Q: The target is the cell shape determination protein CcmA from Candidatus Uhrbacteria, possibly just one domain of it: MSFKGKGGQGETIIAEGVKVEGNFTSDGNVLIDGAVSGSVAASGDVTIGERAMIDADLSANNAIISGEVKGNVRIGERLELTSSARVKGDVEAQTILMAPGCRLNGKVTMPDGVLAIETPKHNKGSIVA

The starting binder is a nanobody: QVQLVETGGGLVQPGGSLRLSCTASGFTVSKVFPTWYRQAPGKQRELVAVIFSGSGSTNYTDSVRGRFTISRDNTKNMVYLQMNSLKPEDTAVYYCNVTFDKSWGQGTQVTVSS

This is the structural model for those sequences.
């Protein structure tokens, strides 16, 4: 099941106590304090609150995560993990700031610059169409 | 030494306004995502607002959207929360915080009561 965020004007909220199952998409910013399973894809910036429980792949432009994420996290620019954040899964972001006490268990890819982004691992041995 | 000090709270009647200030030292606010939180009596602490320094965009919890505005002054290394159209349910201790600061300050009390 897929949900489109309210308003399209940049802010969508999944409140504490709300549970979403399916593909959640938004063309703006999203704040999540509830539970989501499936996928979360935002074109804008995402806030994952301390009590949020995300069993989903997450993509956004920037993100601040204080809660639990089980799934892969793809952030176009900056990812911040606060001291309560718990992430189990692979993470890709250009910049990552991790607070003391956060937990990140998985592989991390951080582009070293424009050149590193243009040389994904597949490029080393083959041509990617 | 990293330090965040909240000021500007007080007693105000419903419909009134307050501006909270957060003075940061030991780091640069423009390089992080400054965040306001609040904790009402008997309730868990909740996020109120965040500003994403790179994009300049903001997020607000639904109960304050349209009434509160988070902002910053990079030259003074300060973060603000402008609170308009205050309601009794906004009564709480307000805290500012940043990702690398694992402790909470004293906060500033906001009380909205007639």
């Amino acid at each position: 099941m897929s949900f489109k965020g309210k308003g399209g004007q940049g802010e969508t909220i999944i409140a504490e106590g709300v549970k979403v199952e399916g593909n959640f998409t938004s063309d703006g910013n999203v704040l999540i304090d509830g539970a989501v399973s499936g996928s979360v894809a935002a074109s804008g910036d995402v806030t994952i609150g301390e009590r949020a429980m995300i069993d989903a792949d997450l993509s956004a432009n920037n993100a601040i995560i204080s809660g639990e994420v089980k799934g892969n996290v793809r952030i176009g620019e900056r990812l911040e993990l606060t001291s309560s954040a718990r992430v189990k899964g692979d993470v890709e972001a250009q910049t990552i700031l991790m607070a003391p006490g956060c937990r990140l268990n998985g592989k991390v890819t951080m582009p070293d610059g424009v050149l590193a982004i243009e040389t994904p691992k597949h490029n080393k041995g083959s041509i990617v169409a | 030494q990293v330090q965040l000090v909240e000021t500007g709270g007080g007693l105000v009647q419903p419909g009134g306004s307050l501006r909270l200030s957060c003075t940061a030292s030991g780091f640069t606010v423009s390089k992080v995502f400054p965040t306001w939180y609040r904790q009402a009596p008997g309730k868990q602490r909740e996020l109120v607002a965040v500003i994403f320094s790179g994009s300049g965009s903001t997020n607000y919890t639904d109960s304050v959207r349209g009434r509160f505005t988070i902002s910053r002054d990079n030259t003074k290394n300060m973060v603000y929360l402008q609170m308009n159209s205050l309601k009794p349910e906004d009564t709480a201790v307000y805290y500012c915080n940043v990702t690398f600061d694992k402790s909470w300050g004293q906060g500033t009390q906001v009380t909205v009561s007639s």

With residues numbered sequentially along each chain, not by an antibody scheme, how does it sit?

A: It lies across the target's strands. In CDR1, Phe33 rests against target Asn62, Ala63, Ile64, Arg78 and Glu80. In CDR2, Phe52 shares part of that patch, Ser55 and Ser57 hydrogen-bond to target Asp45, and Asn59 bonds to target Val30 and Thr47. In CDR3, Thr99 and Phe100 meet target Leu97, while framework Asp62 and Arg65 lean on target Ile13. All structures and outcomes here are computed predictions about the interface, not measurements.

Q: Is binding diminished when the binder's Val32 goes to Phe?

A: Yes, predicted binding is greatly diminished. In CDR1, Val32 only grazes target Arg78, Glu80 and Leu97, and with Phe no reliable pose emerges. Light contact may not mean there is room for a ring.

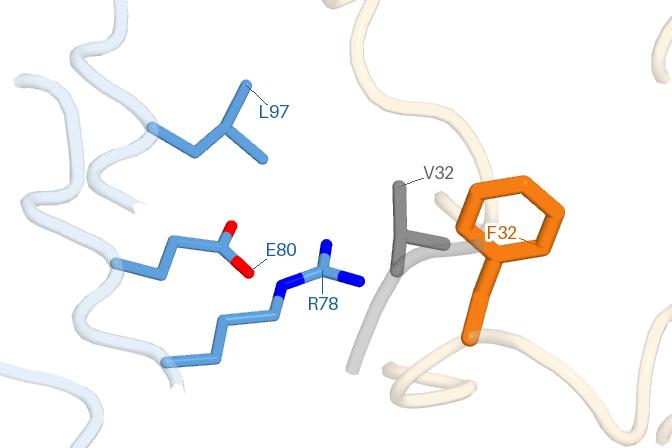
Binder Val32 (gray) to Phe (orange), with target Arg78, Glu80 and Leu97 in blue. These views use one predicted model apiece and draw its polar contacts as dashes; the text follows the consensus of the predictions, so the two can differ.

Q: Would Thr99 to Phe be an affinity-maturing substitution?

A: No, it sharply erodes predicted affinity. Thr99 hydrogen-bonds to target Glu80 and nestles against target Thr82, Leu97 and Ala99. Phe leaves the placement uncertain, plausibly because it removes the hydroxyl and adds bulk.

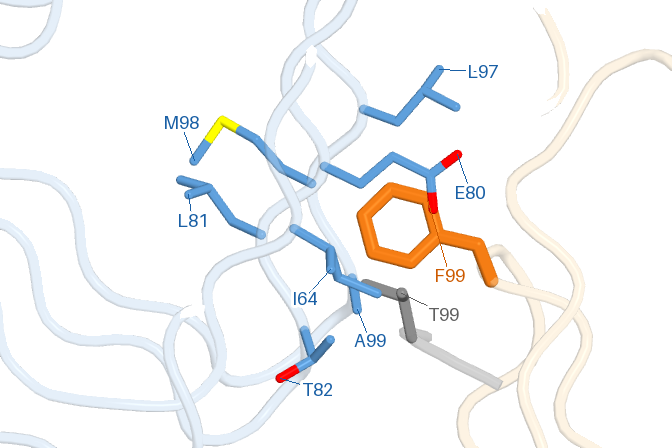
Thr99 to Phe, with target Glu80, Thr82, Leu97 and Ala99.

Q: How does Phe33 to Tyr fare against the incumbent, the best design so far?

A: It is predicted to fare far worse. Phe33 covers the patch around target Ile64, its backbone bonded to target Glu80. Tyr yields no dependable pose, suggesting that the added hydroxyl is hard to accommodate.

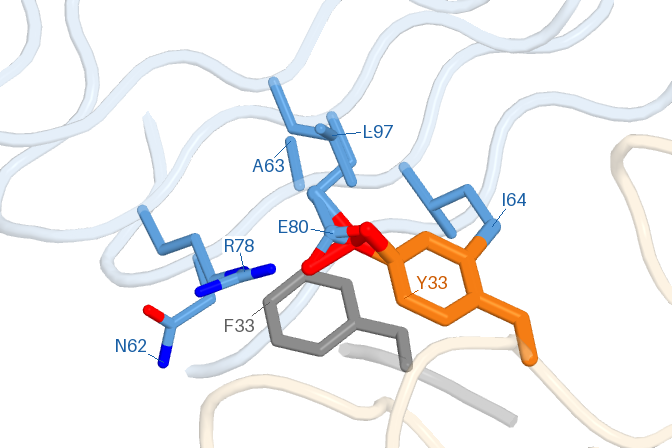
Phe33 to Tyr, with target Asn62, Ile64, Arg78 and Glu80.

Q: Does Phe33 to Met tend to improve or spoil binding?

A: It is expected to spoil it badly. The complex becomes uncertain. Met is hydrophobic too, but a flexible chain probably cannot replace a flat ring against target Ile64 and Arg78.

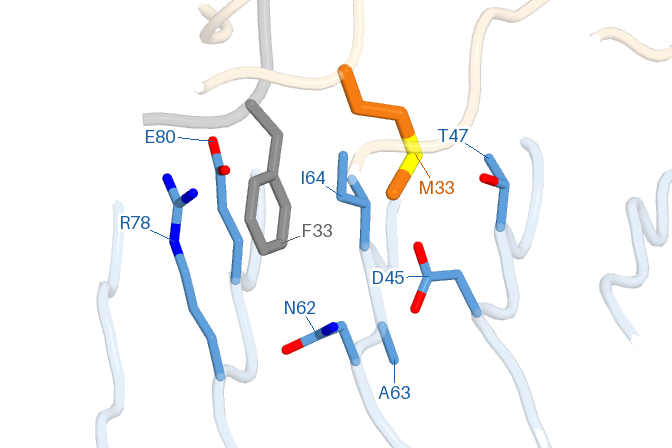
Phe33 to Met, with target Asn62, Ile64, Arg78 and Glu80.

Q: Is binding diminished in the Ser57 to Arg variant?

A: Yes, severely, in the prediction. Ser57 hydrogen-bonds to target Asp45. Arg could in principle pair with that acid, but no convincing pose forms; it may be too long for a spot that serine already reaches.

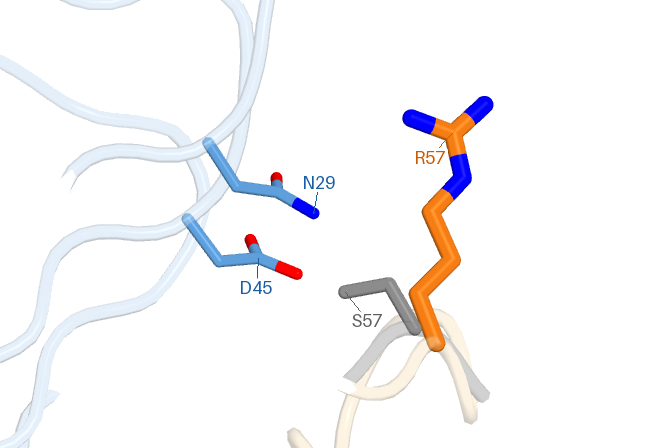
Ser57 to Arg, laid onto the earlier pose, with target Asn29 and Asp45.

Q: Would Thr99 to Met mature affinity?

A: No, computed affinity erodes steeply. Met cannot donate threonine's hydrogen bond to target Glu80, and the binder finds no clear seat. As with Phe, extra hydrophobic surface near target Leu97 seems a poor trade.

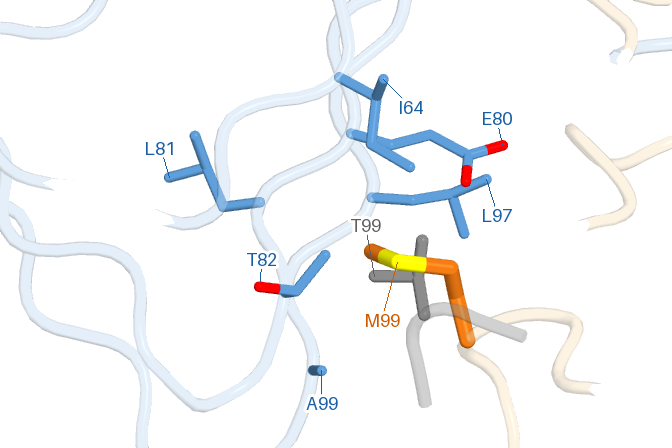
Thr99 to Met, with target Glu80, Thr82, Leu97 and Ala99.

Q: How does Val50 to Thr, in CDR2, compare with the incumbent?

A: It fares far worse in the prediction. Val50 brushes target Thr47 and Ile64, whereas the Thr variant cannot be placed reliably. The shapes are similar, so the cost may lie in putting a hydroxyl in nonpolar surroundings.

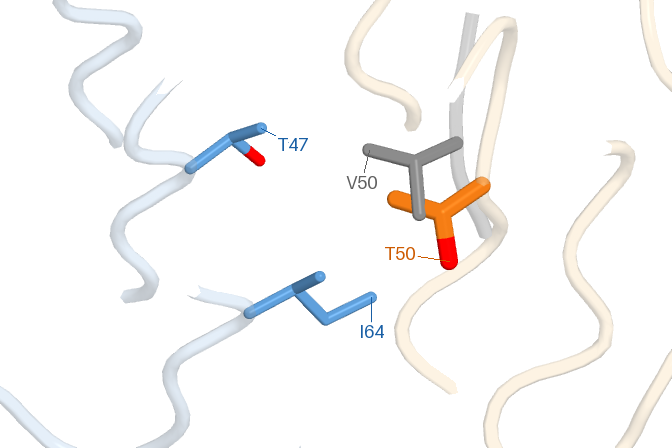
Val50 to Thr, with target Thr47 and Ile64.

Q: Does Val32 to Ile improve or spoil binding?

A: It spoils predicted binding heavily. Valine's glancing contacts with target Arg78, Glu80 and Leu97 give way to an uncertain pose. Both larger residues lose here, which hints at tight space.

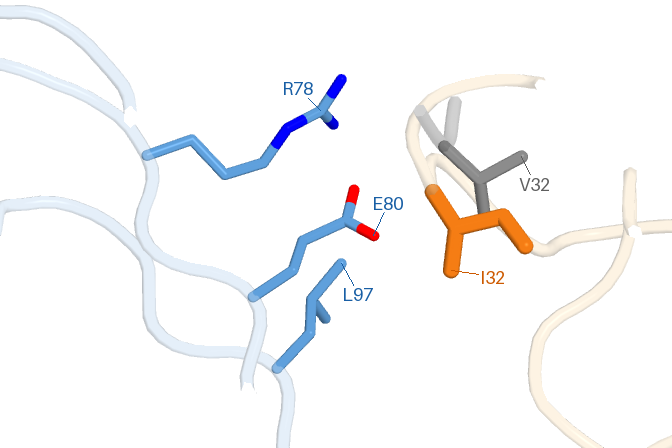
Val32 to Ile, with target Arg78, Glu80 and Leu97.

Q: Is binding diminished with Thr28 to Asp, in CDR1?

A: No, predicted binding is greatly enhanced, and this variant becomes the incumbent. Neither Thr nor Asp keeps any lasting contact with the target, so contacts do not explain the gain. The negative charge might influence the loop's shape or longer-range electrostatics.

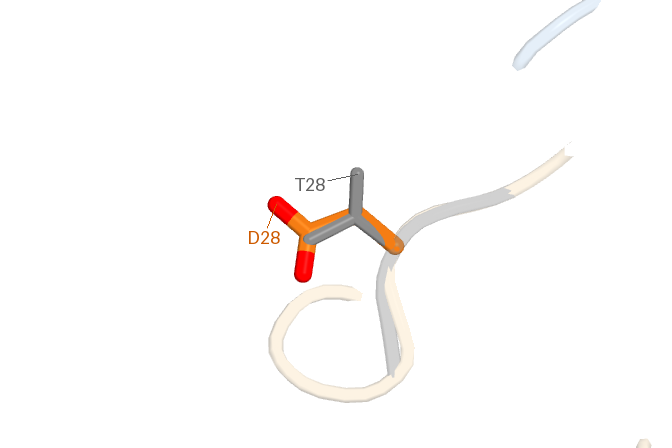
Thr28 to Asp, with the old binder laid onto the new pose and no target residue close enough to draw.

Q: With Asp28 carried forward, would Asn59 to His mature affinity?

A: No, it strongly erodes modelled affinity. Asn59 hydrogen-bonds to target Thr47 and the backbone of target Val30. His gives no trustworthy pose, perhaps because its bulkier ring cannot reproduce the amide's geometry.

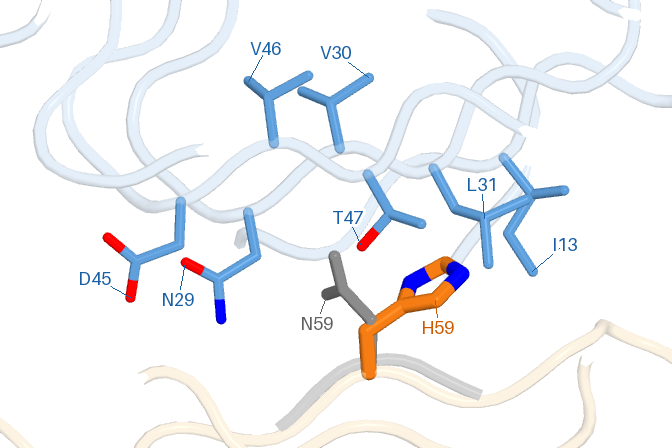
Asn59 to His, laid onto the earlier pose, with target Val30, Leu31 and Thr47.

Q: How does Lys31 to Arg, in CDR1, fare against the incumbent?

A: It is predicted to fare far worse. Both residues are positive, and both hydrogen-bond through their backbone to target Arg78. The unchanged contact leaves this loss unexplained.

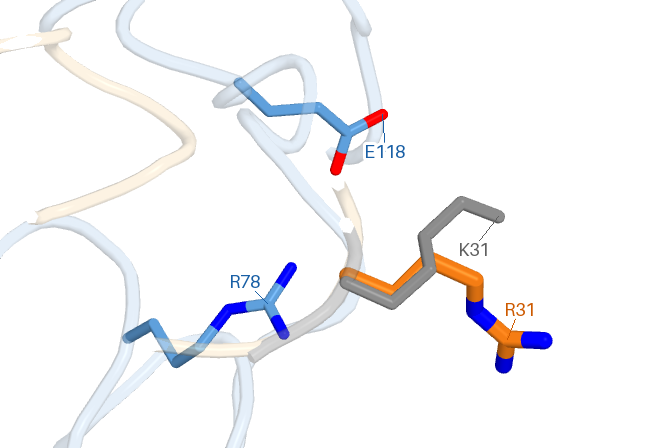
Lys31 to Arg, with target Arg78 and Glu118.

Q: Does Pro34 to Asn, in CDR1, tend to improve or spoil binding?

A: It improves predicted binding greatly, so Asn34 joins Asp28 in the incumbent. Neither Pro nor Asn steadily touches the target, but binder Val50 now settles against target Ile64. Replacing proline frees the backbone beside binder Phe33, which may let the surrounding surface seat better.

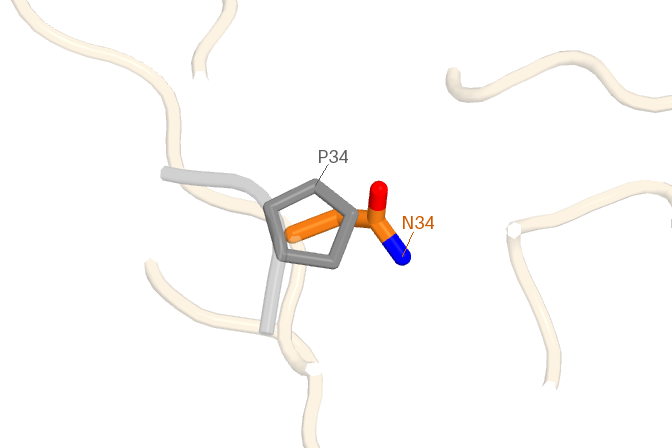
Pro34 to Asn, with no target residue near enough to show.

Q: Is binding diminished when Thr99 goes to Asp in this new incumbent?

A: Yes, computed binding falls a long way. Threonine's bond to target Glu80 disappears, and Asp merely skims target Leu97. The pose shifts, parting binder Phe33 from target Ala63 and breaking a hydrogen bond between binder Thr58's backbone and target Asn29. Repulsion from target Glu80 is a likely cause.

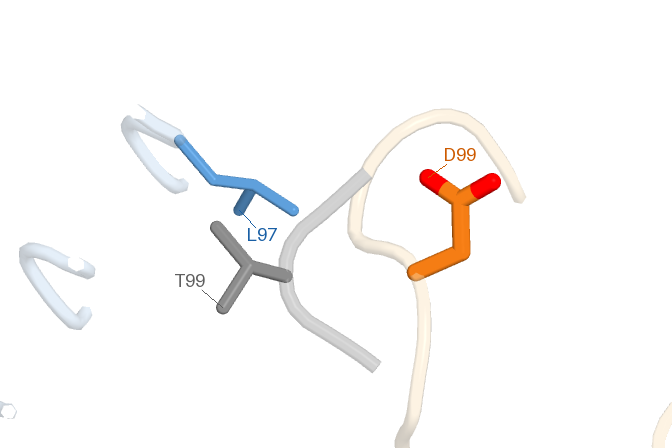
Thr99 to Asp, with the old binder laid onto the new pose, beside target Leu97.

Q: Would Thr99 to Asn count as affinity-maturing?

A: No, it erodes predicted affinity, though less than Asp does. Neutral Asn keeps the hydrogen bond to target Glu80, but rests against target Thr82 instead of target Glu80, Leu97 and Ala99. The bond alone appears insufficient without threonine's compact, branched fit.

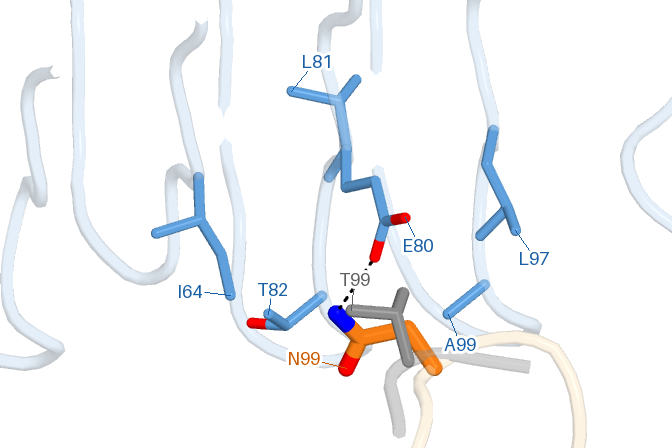
Thr99 to Asn, with target Glu80, Thr82, Leu97 and Ala99.

Q: How does Asn59 to Asp fare by comparison with the incumbent?

A: Far worse, by prediction. In the incumbent, Asn59 bonds to target Thr47 and the backbone of target Val30, and lies against target Leu31. Asp has nearly the same shape yet gives no settled pose, suggesting that the site needs a hydrogen-bond donor or tolerates charge poorly.

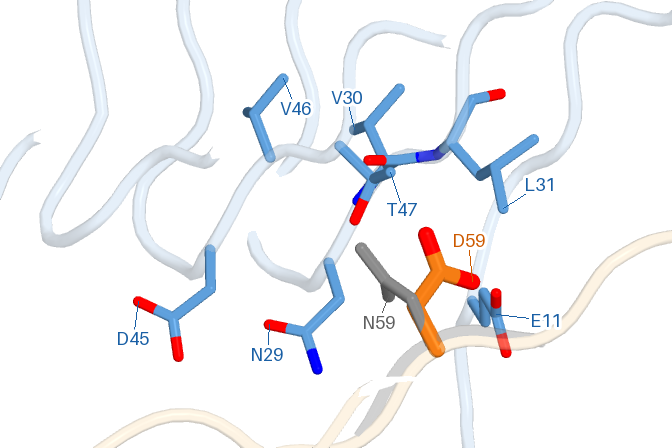
Asn59 to Asp, laid onto the earlier pose, with target Val30, Leu31 and Thr47.

Q: With Asp28 and Asn34 present, does Phe33 to Tyr improve or spoil binding?

A: It again spoils predicted binding badly. This trial does give a defined pose, in which Tyr adds hydrogen bonds to target Asn62 and the backbone of target Arg78. However, it loses phenylalanine's packing against target Asn62 and Ala63, and binder Thr99 loses its packing against target Ala99. The new bonds apparently do not repay the poorer fit.

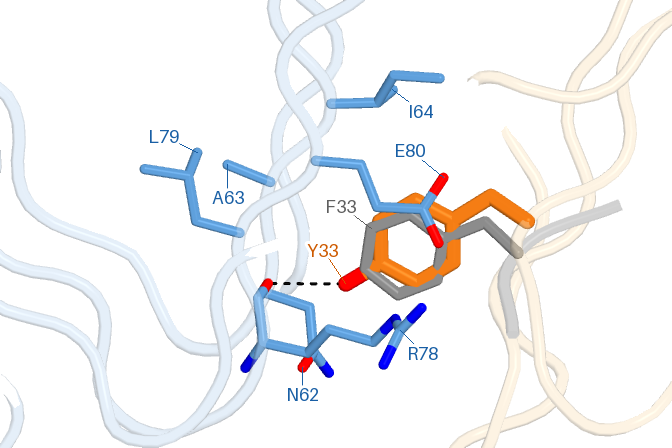
Phe33 to Tyr, with target Asn62, Ala63, Ile64, Arg78 and Glu80.

Q: Is binding diminished in the Phe33 to Leu variant?

A: Yes, it is expected to be much diminished. Phenylalanine's broad contact around target Ile64 and Arg78 gives way to an unreliable placement. As with Met, being hydrophobic seems not to be enough without the ring.

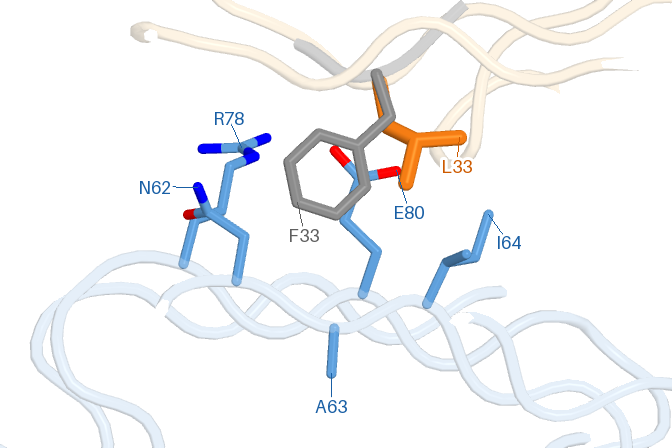
Phe33 to Leu, laid onto the earlier pose, with target Asn62, Ile64, Arg78 and Glu80.

Q: Which design is best overall?

A: The one combining Thr28 to Asp with Pro34 to Asn, which has a confidently modelled interface and is predicted to bind far better than the start: QVQLVETGGGLVQPGGSLRLSCTASGFDVSKVFNTWYRQAPGKQRELVAVIFSGSGSTNYTDSVRGRFTISRDNTKNMVYLQMNSLKPEDTAVYYCNVTFDKSWGQGTQVTVSS

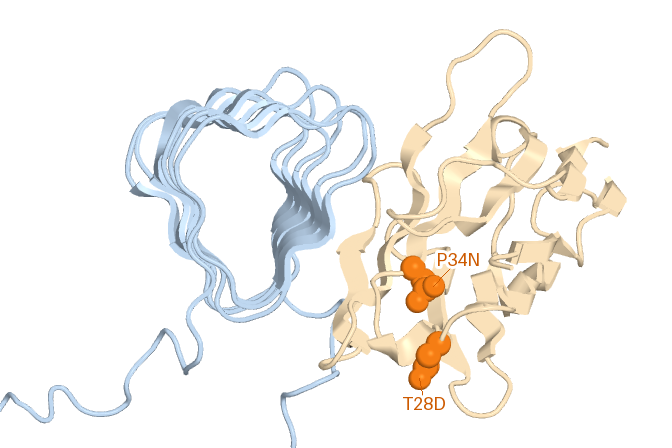
The final complex, with the target pale blue, the binder pale orange, and its Asp28 and Asn34 side chains as orange spheres.

Q: What does this target want from a binder?

A: The predictions favor nonpolar cover around target Ile64, supplied by binder Phe33, Val50 and Phe52, with a plain aromatic ring at position 33. Around that they favor compact, neutral hydrogen-bonding residues: Ser57 for target Asn29 and Asp45, Asn59 for target Val30 and Thr47, and Thr99 for target Glu80. Binder Phe100 meets target Leu97, and binder Asp62 and Arg65 meet target Ile13, though these, like Phe52, go untested.

They disfavor extra bulk at binder positions 32, 57, 59 and 99, acids at 59 and 99, hydroxyls at 33 and 50, and Arg at 31. The favored substitutions, Asp at 28 and Asn at 34, sit in CDR1 without steady target contact and leave the contacting side chains as they are.